The target was a bacterial HTH marR-type domain-containing protein.

Target sequence: MKSSDWRVFVYLSHHQNSTLAPICEFYQMDKAILSRVVSKLAKLEYIEFLKADDKREKIITLSAKGKEIFFDANVCIRKYEKEILDILDEQDQEVLLKLLDYINEKI

Starting nanobody, numbered sequentially along the chain: QVQLAESGGGLVQPGGSLRLSCSASGGTSFFYVMGWYRQAPGKQRELVASIKGSSSGKTNYADSVKGRFTISRDNVEKRVYLEMNNLKPEDTAVYYCNAELLFFLYWGQGTQVTVSS

Structure prediction before any mutation:
């Protein structure tokens, strides 16, 4: 599971359901990348499409399987986030941000 | 553990301005991306603006606020601001900051903005 896959999980866990545009706008992601992520997660049955009155836009949400996986991962990963940020000083945090943006632009 | 705090809401007349501020408690000001959302009574929460945490500080805005609102960061104070100008009654909402630090999203409690004559 790639970083962009995880971001879709996190977004839907907080926003319940969404079309693709708000996700792209929040994360400032390439639409093609997000579309591939959504297709991948749908094939894995981690997300599902909701029935929409307007067929021009698809609404996505976490499936029951996706919610379970997110919950399990959330318990495990939450402590690591704090530990990682606690060991980095301000300069190292700035370097981390630059590297994350660089990696996301290339992959 | 980490909590976001919004400030700067209030009552203002149409055409007026407000500046919202968001900061993180818990010993870190690191964020990968931060956004402002708003929710008016009886409506869905909508994205207003986002800003990346990297030095480029790339921003994005909802069409309804382009040209009127500016999202920015202060590297010294470690705060993210939403400057709202030329406010309209339809901007009345609770405004929330939302940030992804490294892996998880965090929300603030919200600050009320009311635009009324």
């Amino acid at each position: 599971m790639k970083s962009s896959d995880w971001r879709v999980f996190v977004y839907l866990s907080h926003h319940q359901n969404s079309t693709l545009a708000p996700i792209c706008e929040f994360y400032q992601m390439d639409k093609a990348i997000l579309s591939r992520v959504v297709s991948k997660l749908a094939k894995l049955e981690y997300i599902e499409f909701l029935k929409a009155d307007d067929k021009r836009e698809k609404i996505i949400t976490l499936s029951a399987k996706g919610k379970e996986i997110f919950f399990d991962a959330n318990v495990c990963i939450r402590k690591y986030e704090k530990e990682i940020l606690d060991i980095l000083d301000e300069q190292d945090q700035e370097v981390l941000l630059k590297l994350l943006d660089y990696i996301n632009e290339k992959i | 553990q980490v909590q976001l705090a919004e400030s700067g809401g209030g009552l203002v007349q149409p055409g007026g301005s407000l500046r919202l501020s968001c900061s993180a408690s818990g010993g870190t000001s690191f964020f990968y991306v931060m956004g402002w959302y708003r929710q008016a009574p009886g409506k869905q929460r909508e994205l207003v603006a986002s800003i990346k945490g990297s030095s480029s500080g790339k921003t994005n805005y909802a069409d309804s606020v382009k040209g009127r609102f500016t999202i920015s960061r202060d590297n010294v104070e470690k705060r993210v601001y939403l400057e709202m100008n030329n406010l309209k009654p339809e901007d009345t909402a609770v405004y929330y900051c939302n940030a992804e630090l490294l892996f998880f999203l965090y929300w603030g409690q919200g600050t009320q903005v009311t635009v009324s004559s």

Every structure and outcome here reflects a prediction model's view of the interface, and none was measured in a lab.

The first step was G53S in the binder's CDR2, where the glycine had only grazed target L97. The variant scored above the starting design and became the parent sequence. The serine made no lasting contact itself, but binder Y32 gained target D101 and binder L102 gained target L85 and L97, while binder F30 lost target L85, Q93 and L96. Replacing a flexible glycine may have helped indirectly by changing how the loops sat.

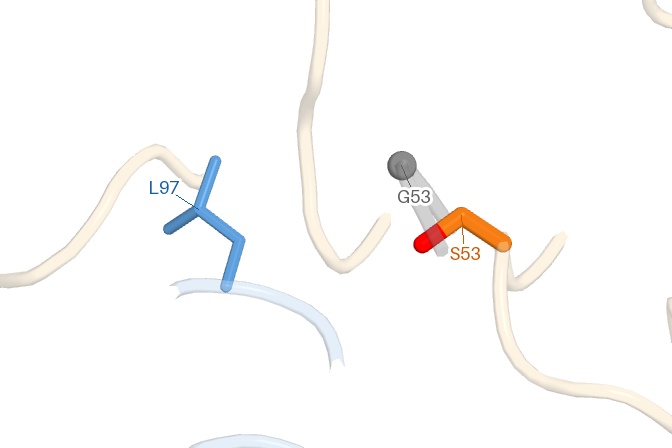
G53S near target L97, with the old side chain gray, the new one orange and the target's residues blue. The close-ups each come from a single predicted structure, whose polar contacts are dashed; some don't hold up in repeat predictions, and the text doesn't count them.

Next came S54G with F104N. Binder S54 had brushed target D101 and E105, and F104 in CDR3 had nestled among target W6, N74, I77, R78 and E81. The pair scored about level with the parent sequence and was not kept. G54 had no steady partner, while the asparagine hydrogen-bonded to target N74 and, through its backbone, E81. Polar bonding may have offset the lost aromatic packing.

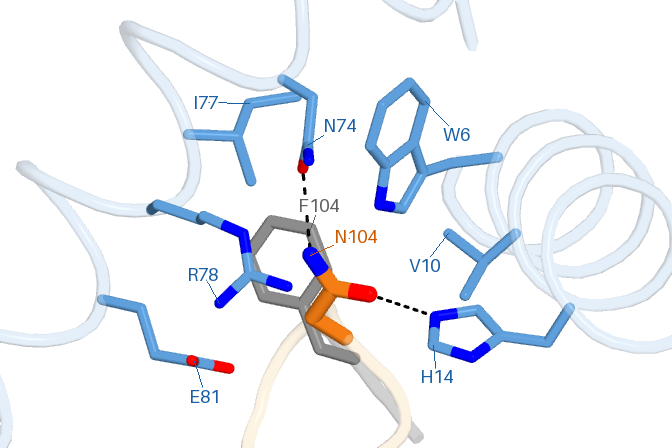
F104N with target W6, V10, H14, N74, I77, R78 and E81.

F104N was then tried alone, taking the ring out of the same site. Again the score hardly moved, and the parent sequence stayed. The new amide hydrogen-bonded to target H14 and N74, and its backbone to E81. The site's mixed lining apparently suited either a large hydrophobic group or a smaller polar one.

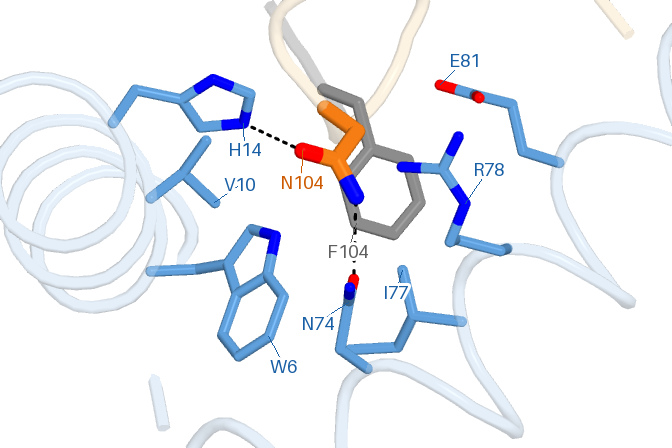
F104N among target W6, H14, N74, I77, R78 and E81.

Y32L and S50R were made together. Y32 in CDR1 had rested on target L97, L100 and D101, while S50 in CDR2 lay against target F26 and hydrogen-bonded to Q28 and the E25 backbone. This design scored far below the parent sequence and could not be placed reliably on the target. Arginine may have been too bulky for the serine's niche, though losing the tyrosine could also have mattered.

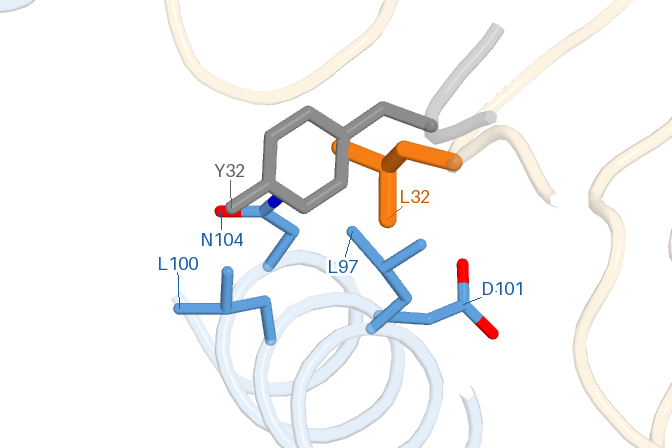
Y32L beside target L97, L100, D101 and N104.

The following step combined T28S, Y32R and L101R. Binder T28 had hydrogen-bonded to target Q93, binder Y32 had covered target L97, L100 and D101, and binder L101 had leaned on target L97. The trio scored above the parent sequence and was carried forward.

S28 kept the bond to target Q93 and added contact with L85. R32 still lay on target L97 and L100, although near the like charge of target R7. R101 met target L85 and formed a salt bridge with E81, and binder F30 regained target L85, Q93 and L96. Pairing a positive side chain with that glutamate was a plausible benefit, but no single swap could be credited.

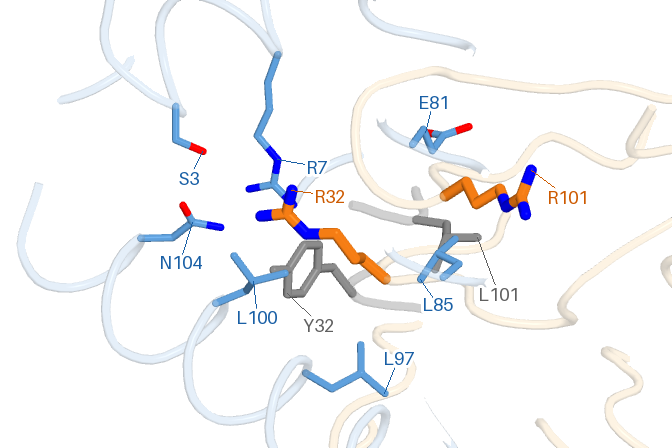
Y32R and L101R with target R7, E81, L85, L97 and L100.

S53R, R101P and F104I followed. Binder S53 had only skimmed target L97, R101 had held the salt bridge to target E81, and F104 had contacted target W6, V10, F70, N74, I77 and R78. The score fell far below that of the parent sequence, with no dependable binding arrangement predicted. Proline removed the charge and could have distorted the CDR3 backbone, but the other swaps may have contributed.

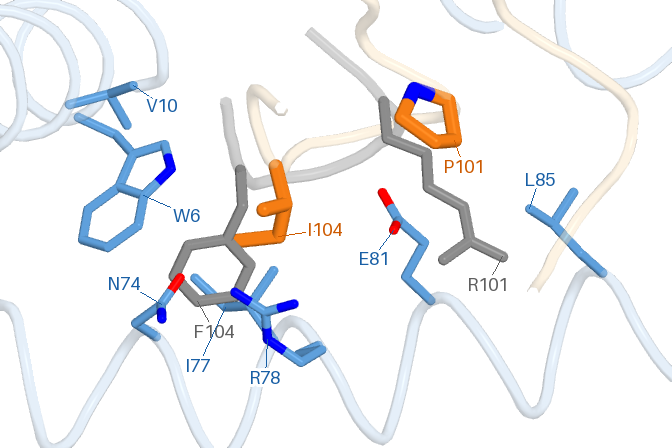
F104I and R101P with target W6, V10, N74, I77, R78, E81 and L85.

F31L changed a CDR1 residue that made only glancing contact with target L97. It scored far below the parent sequence, and the binder's placement became uncertain. So marginal a contact did not explain the drop.

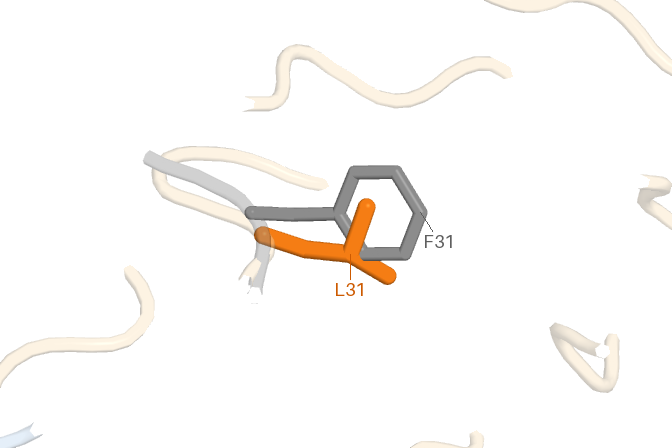
F31L, with no target residue close enough to be drawn.

F104N was tried on the current parent sequence, where the ring sat among target W6, V10, F70, N74, I77 and R78. This time it scored above the parent and was kept. The asparagine again hydrogen-bonded to target H14 and N74 and retained the backbone bond to E81. These were the same bonds as before, so the benefit seemed to depend on the swaps since adopted at binder positions 28, 32 and 101.

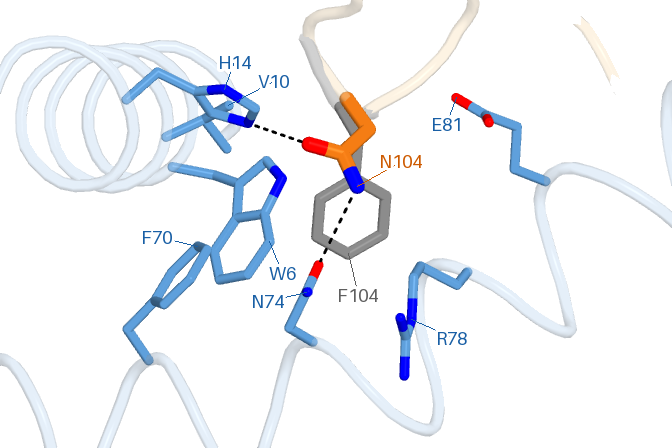
F104N with target W6, V10, H14, F70, N74, R78 and E81.

The next step paired R32Y with N98K. Binder R32 had lain on target L97 and L100 near R7, and N98 in CDR3 had rested against target F26. Together they scored far below the parent sequence, leaving no trustworthy model of the complex. Tyrosine had been tolerated at position 32 earlier, which made the lysine the likelier cause.

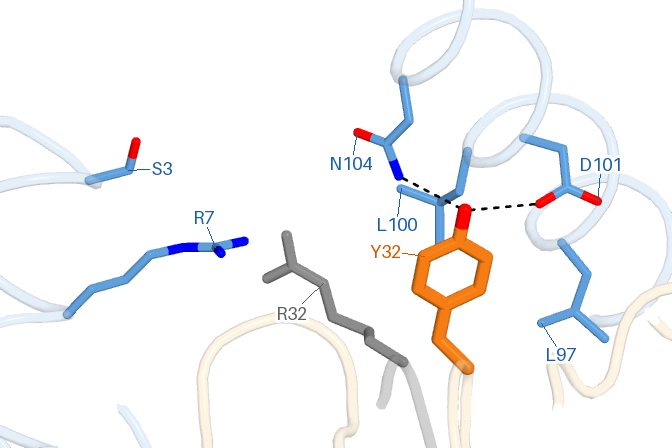
R32Y near target S3, R7, L97, L100, D101 and N104.

R32Y and N98K were then joined by M34L, at a CDR1 residue in faint contact with target F26. This set also landed far below the parent sequence. No convincing interface emerged, so the leucine evidently could not rescue the other two swaps.

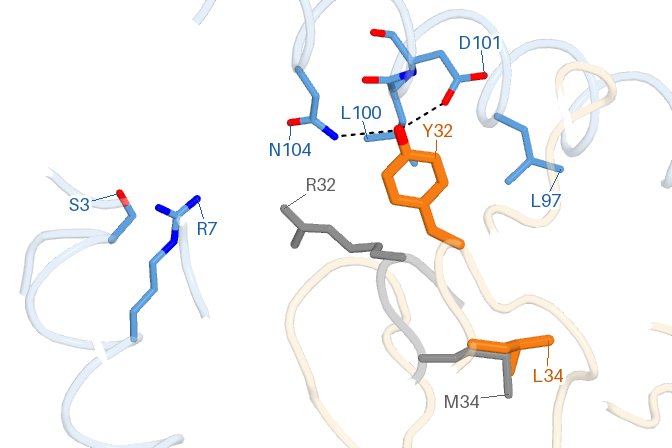
R32Y and M34L with target S3, R7, L97, L100, D101 and N104.

N98K alone replaced the asparagine beside target F26. It scored far below the parent sequence, again without a reliable placement. This swap was therefore enough to account for the previous two drops. A long, charged side chain probably fitted poorly into the space by target F26 and H15.

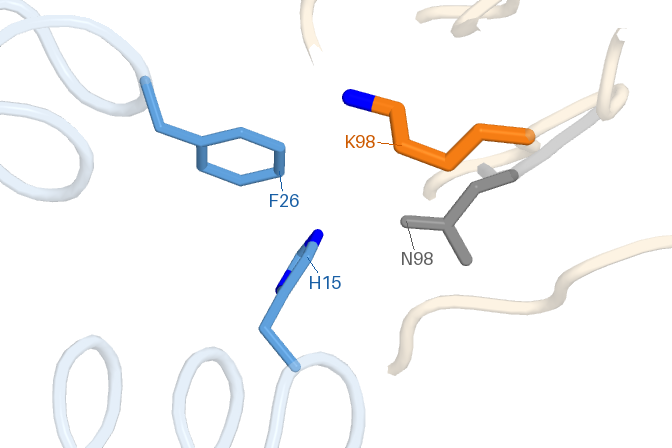
N98K beside target H15 and F26.

S54G removed a CDR2 serine that by now touched and hydrogen-bonded to target D101. The result was on a par with the parent sequence, which was retained. Glycine merely brushed target L97, suggesting that the serine's bond had contributed little.

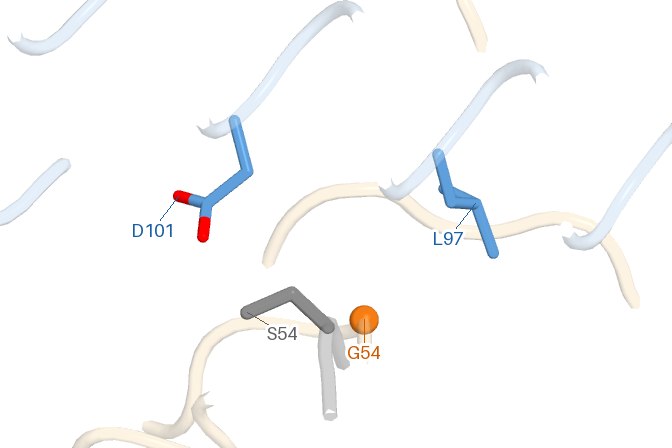
S54G near target L97 and D101.

S50L, I51W and L105I came as a set. Binder S50 had hydrogen-bonded to target Q28 and the backbone of E25 and F26, and I51 had grazed target Q28. Binder L105 had fitted against target V10, Y11, H14 and F26, with a backbone bond to H14. The variant scored far below the parent sequence, and its contacts could not be read with confidence. Losing the serine hydroxyl, adding a bulky tryptophan or moving the branch point at 105 could each have been responsible.

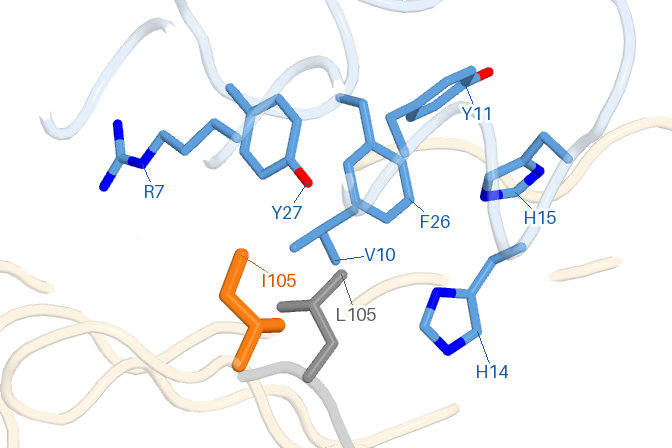
L105I among target V10, Y11, H14, H15, F26 and Y27.

N104A trimmed the binder asparagine whose side chain had bonded to target H14 and N74. Its score was far below the parent sequence's, and no well-defined complex was predicted. Alanine offered neither phenylalanine's broad packing nor asparagine's hydrogen bonds, and the site seemed to need one or the other.

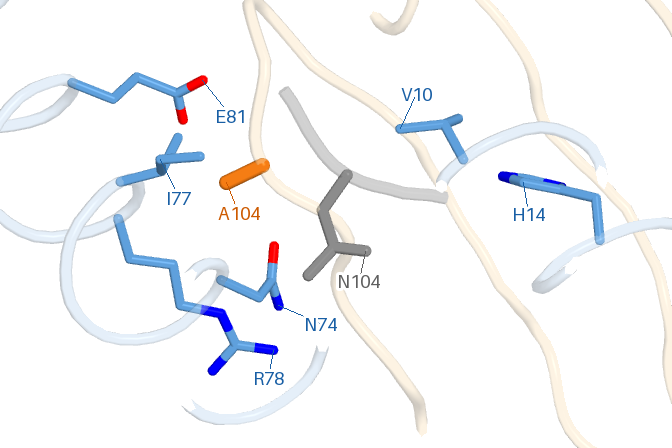
N104A with target V10, H14, N74, I77, R78 and E81.

F31L was then repeated, with the binder's phenylalanine still just reaching target L97. Now it scored about even with the parent sequence and was not adopted. Leucine made the same faint contact, and binder R101 picked up target L85. Only F104N separated this attempt from the earlier one, so tolerance at position 31 appeared to depend on another loop.

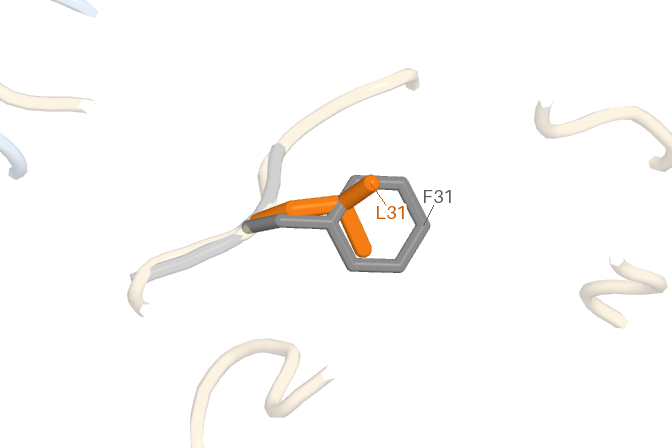
F31L, shown without target residues because none lay close enough.

S50D was combined with R101F. Binder S50 had held its hydrogen bonds to target E25, F26 and Q28, and R101 had lain against target E81. The pair came in far below the parent sequence. D50 kept only a trace of contact with target F26, and F101 scarcely reached target E81 and L97. Binder F30 shifted from target L85, Q93 and L96 to E90 and E94, while binder R32 gained a salt bridge to target D101. Aspartate may have been repelled by target E25, and phenylalanine could not complement the charge of E81, but the two effects were not separated.

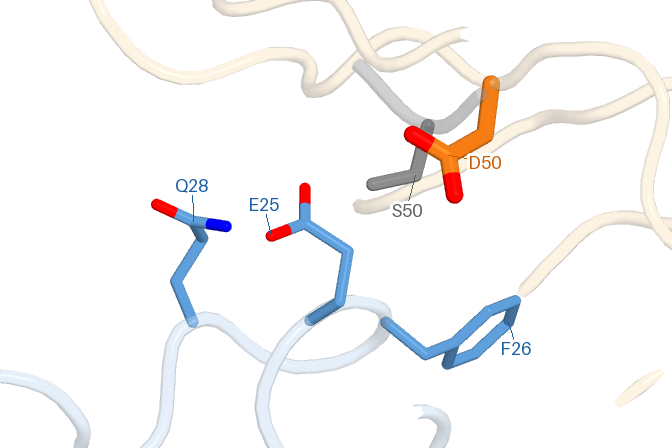
S50D beside target E25, F26 and Q28.

S29R altered a CDR1 serine with no consistent target contact. It scored neither clearly above nor below the parent sequence, which stayed in place. The arginine also found no partner, although binder K78 gained a salt bridge to target E94. Position 29 probably faced solvent.

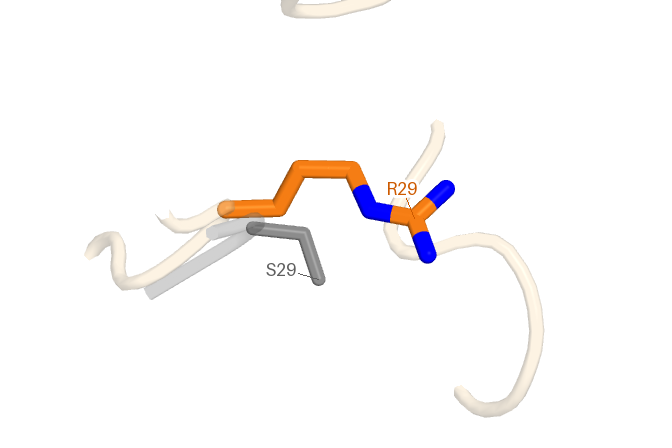
S29R, with no target residue near enough to appear.

M34L was then paired with Y106V. Binder M34 had lightly touched target F26, and Y106 in CDR3 had hydrogen-bonded to target E81. This design scored above the parent sequence, and both swaps were kept. L34 remained marginal and V106 had no steady contact. Elsewhere, binder V33 gained target Y27, binder N98 traded its contact with target F26 for a hydrogen bond to H15, and binder F103 lost target Y80. The gain may have come from neighbouring residues resettling, and it could not be assigned to either swap.

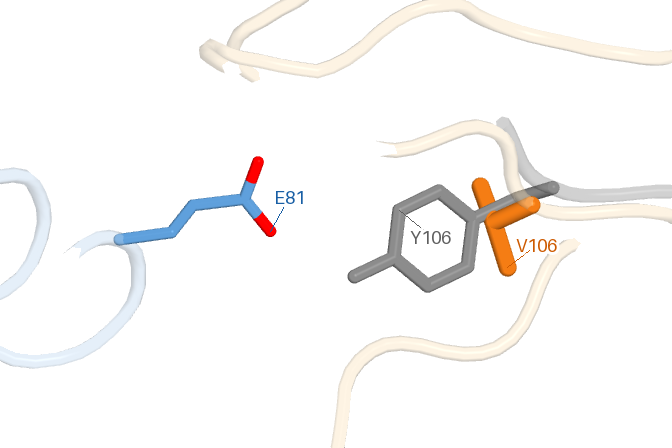
Y106V near target E81.

That design was the best overall. It carried T28S, Y32R, M34L, G53S, L101R, F104N and Y106V, scored far above the start and had a confidently predicted interface.

Final sequence: QVQLAESGGGLVQPGGSLRLSCSASGGSSFFRVLGWYRQAPGKQRELVASIKSSSSGKTNYADSVKGRFTISRDNVEKRVYLEMNNLKPEDTAVYYCNAERLFNLVWGQGTQVTVSS

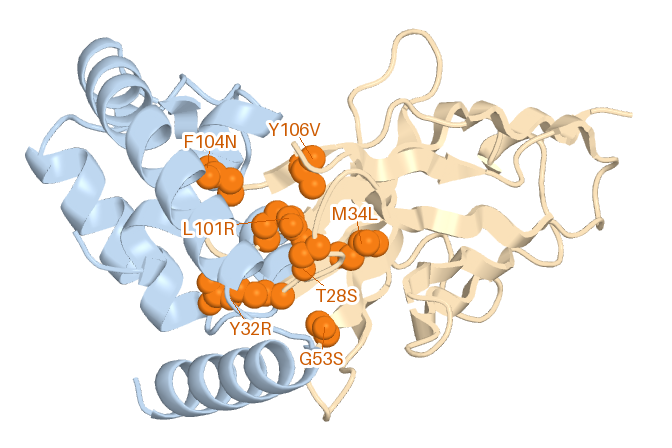
The whole final complex, with the target pale blue, the binder pale orange and side chains that differ from the start as orange spheres.

The predictions favored a binder whose CDR3 backbone, at positions 102 to 104, hydrogen-bonded to target E81, with R101 alongside. Hydrophobic side chains surrounded those bonds: binder L102 on target I84, F103 on target I77, and L105 on target V10, Y11, H14 and F26. At binder position 104, asparagine matched or beat phenylalanine, although only its backbone bond persisted in the final model.

Around target E25, F26 and Q28, the favored designs kept a small hydroxyl at binder S50, supported by V33, Y37, L47, K58 and N60. The binder's compact, neutral N98 and aromatic W107 met target H15. In CDR1, an aromatic F30 and the long side chain of R32 covered the target's leucine-rich patch of L85, L96, L97 and L100.

Binder positions 29 and 54 tolerated the swaps tried, whereas leucine at 31 depended on the rest of the sequence. The predictions argued most directly against lysine at 98 and alanine at 104. Bulky or charged residues at 50, and proline or phenylalanine at 101, also looked worth avoiding, though they were only seen alongside other swaps.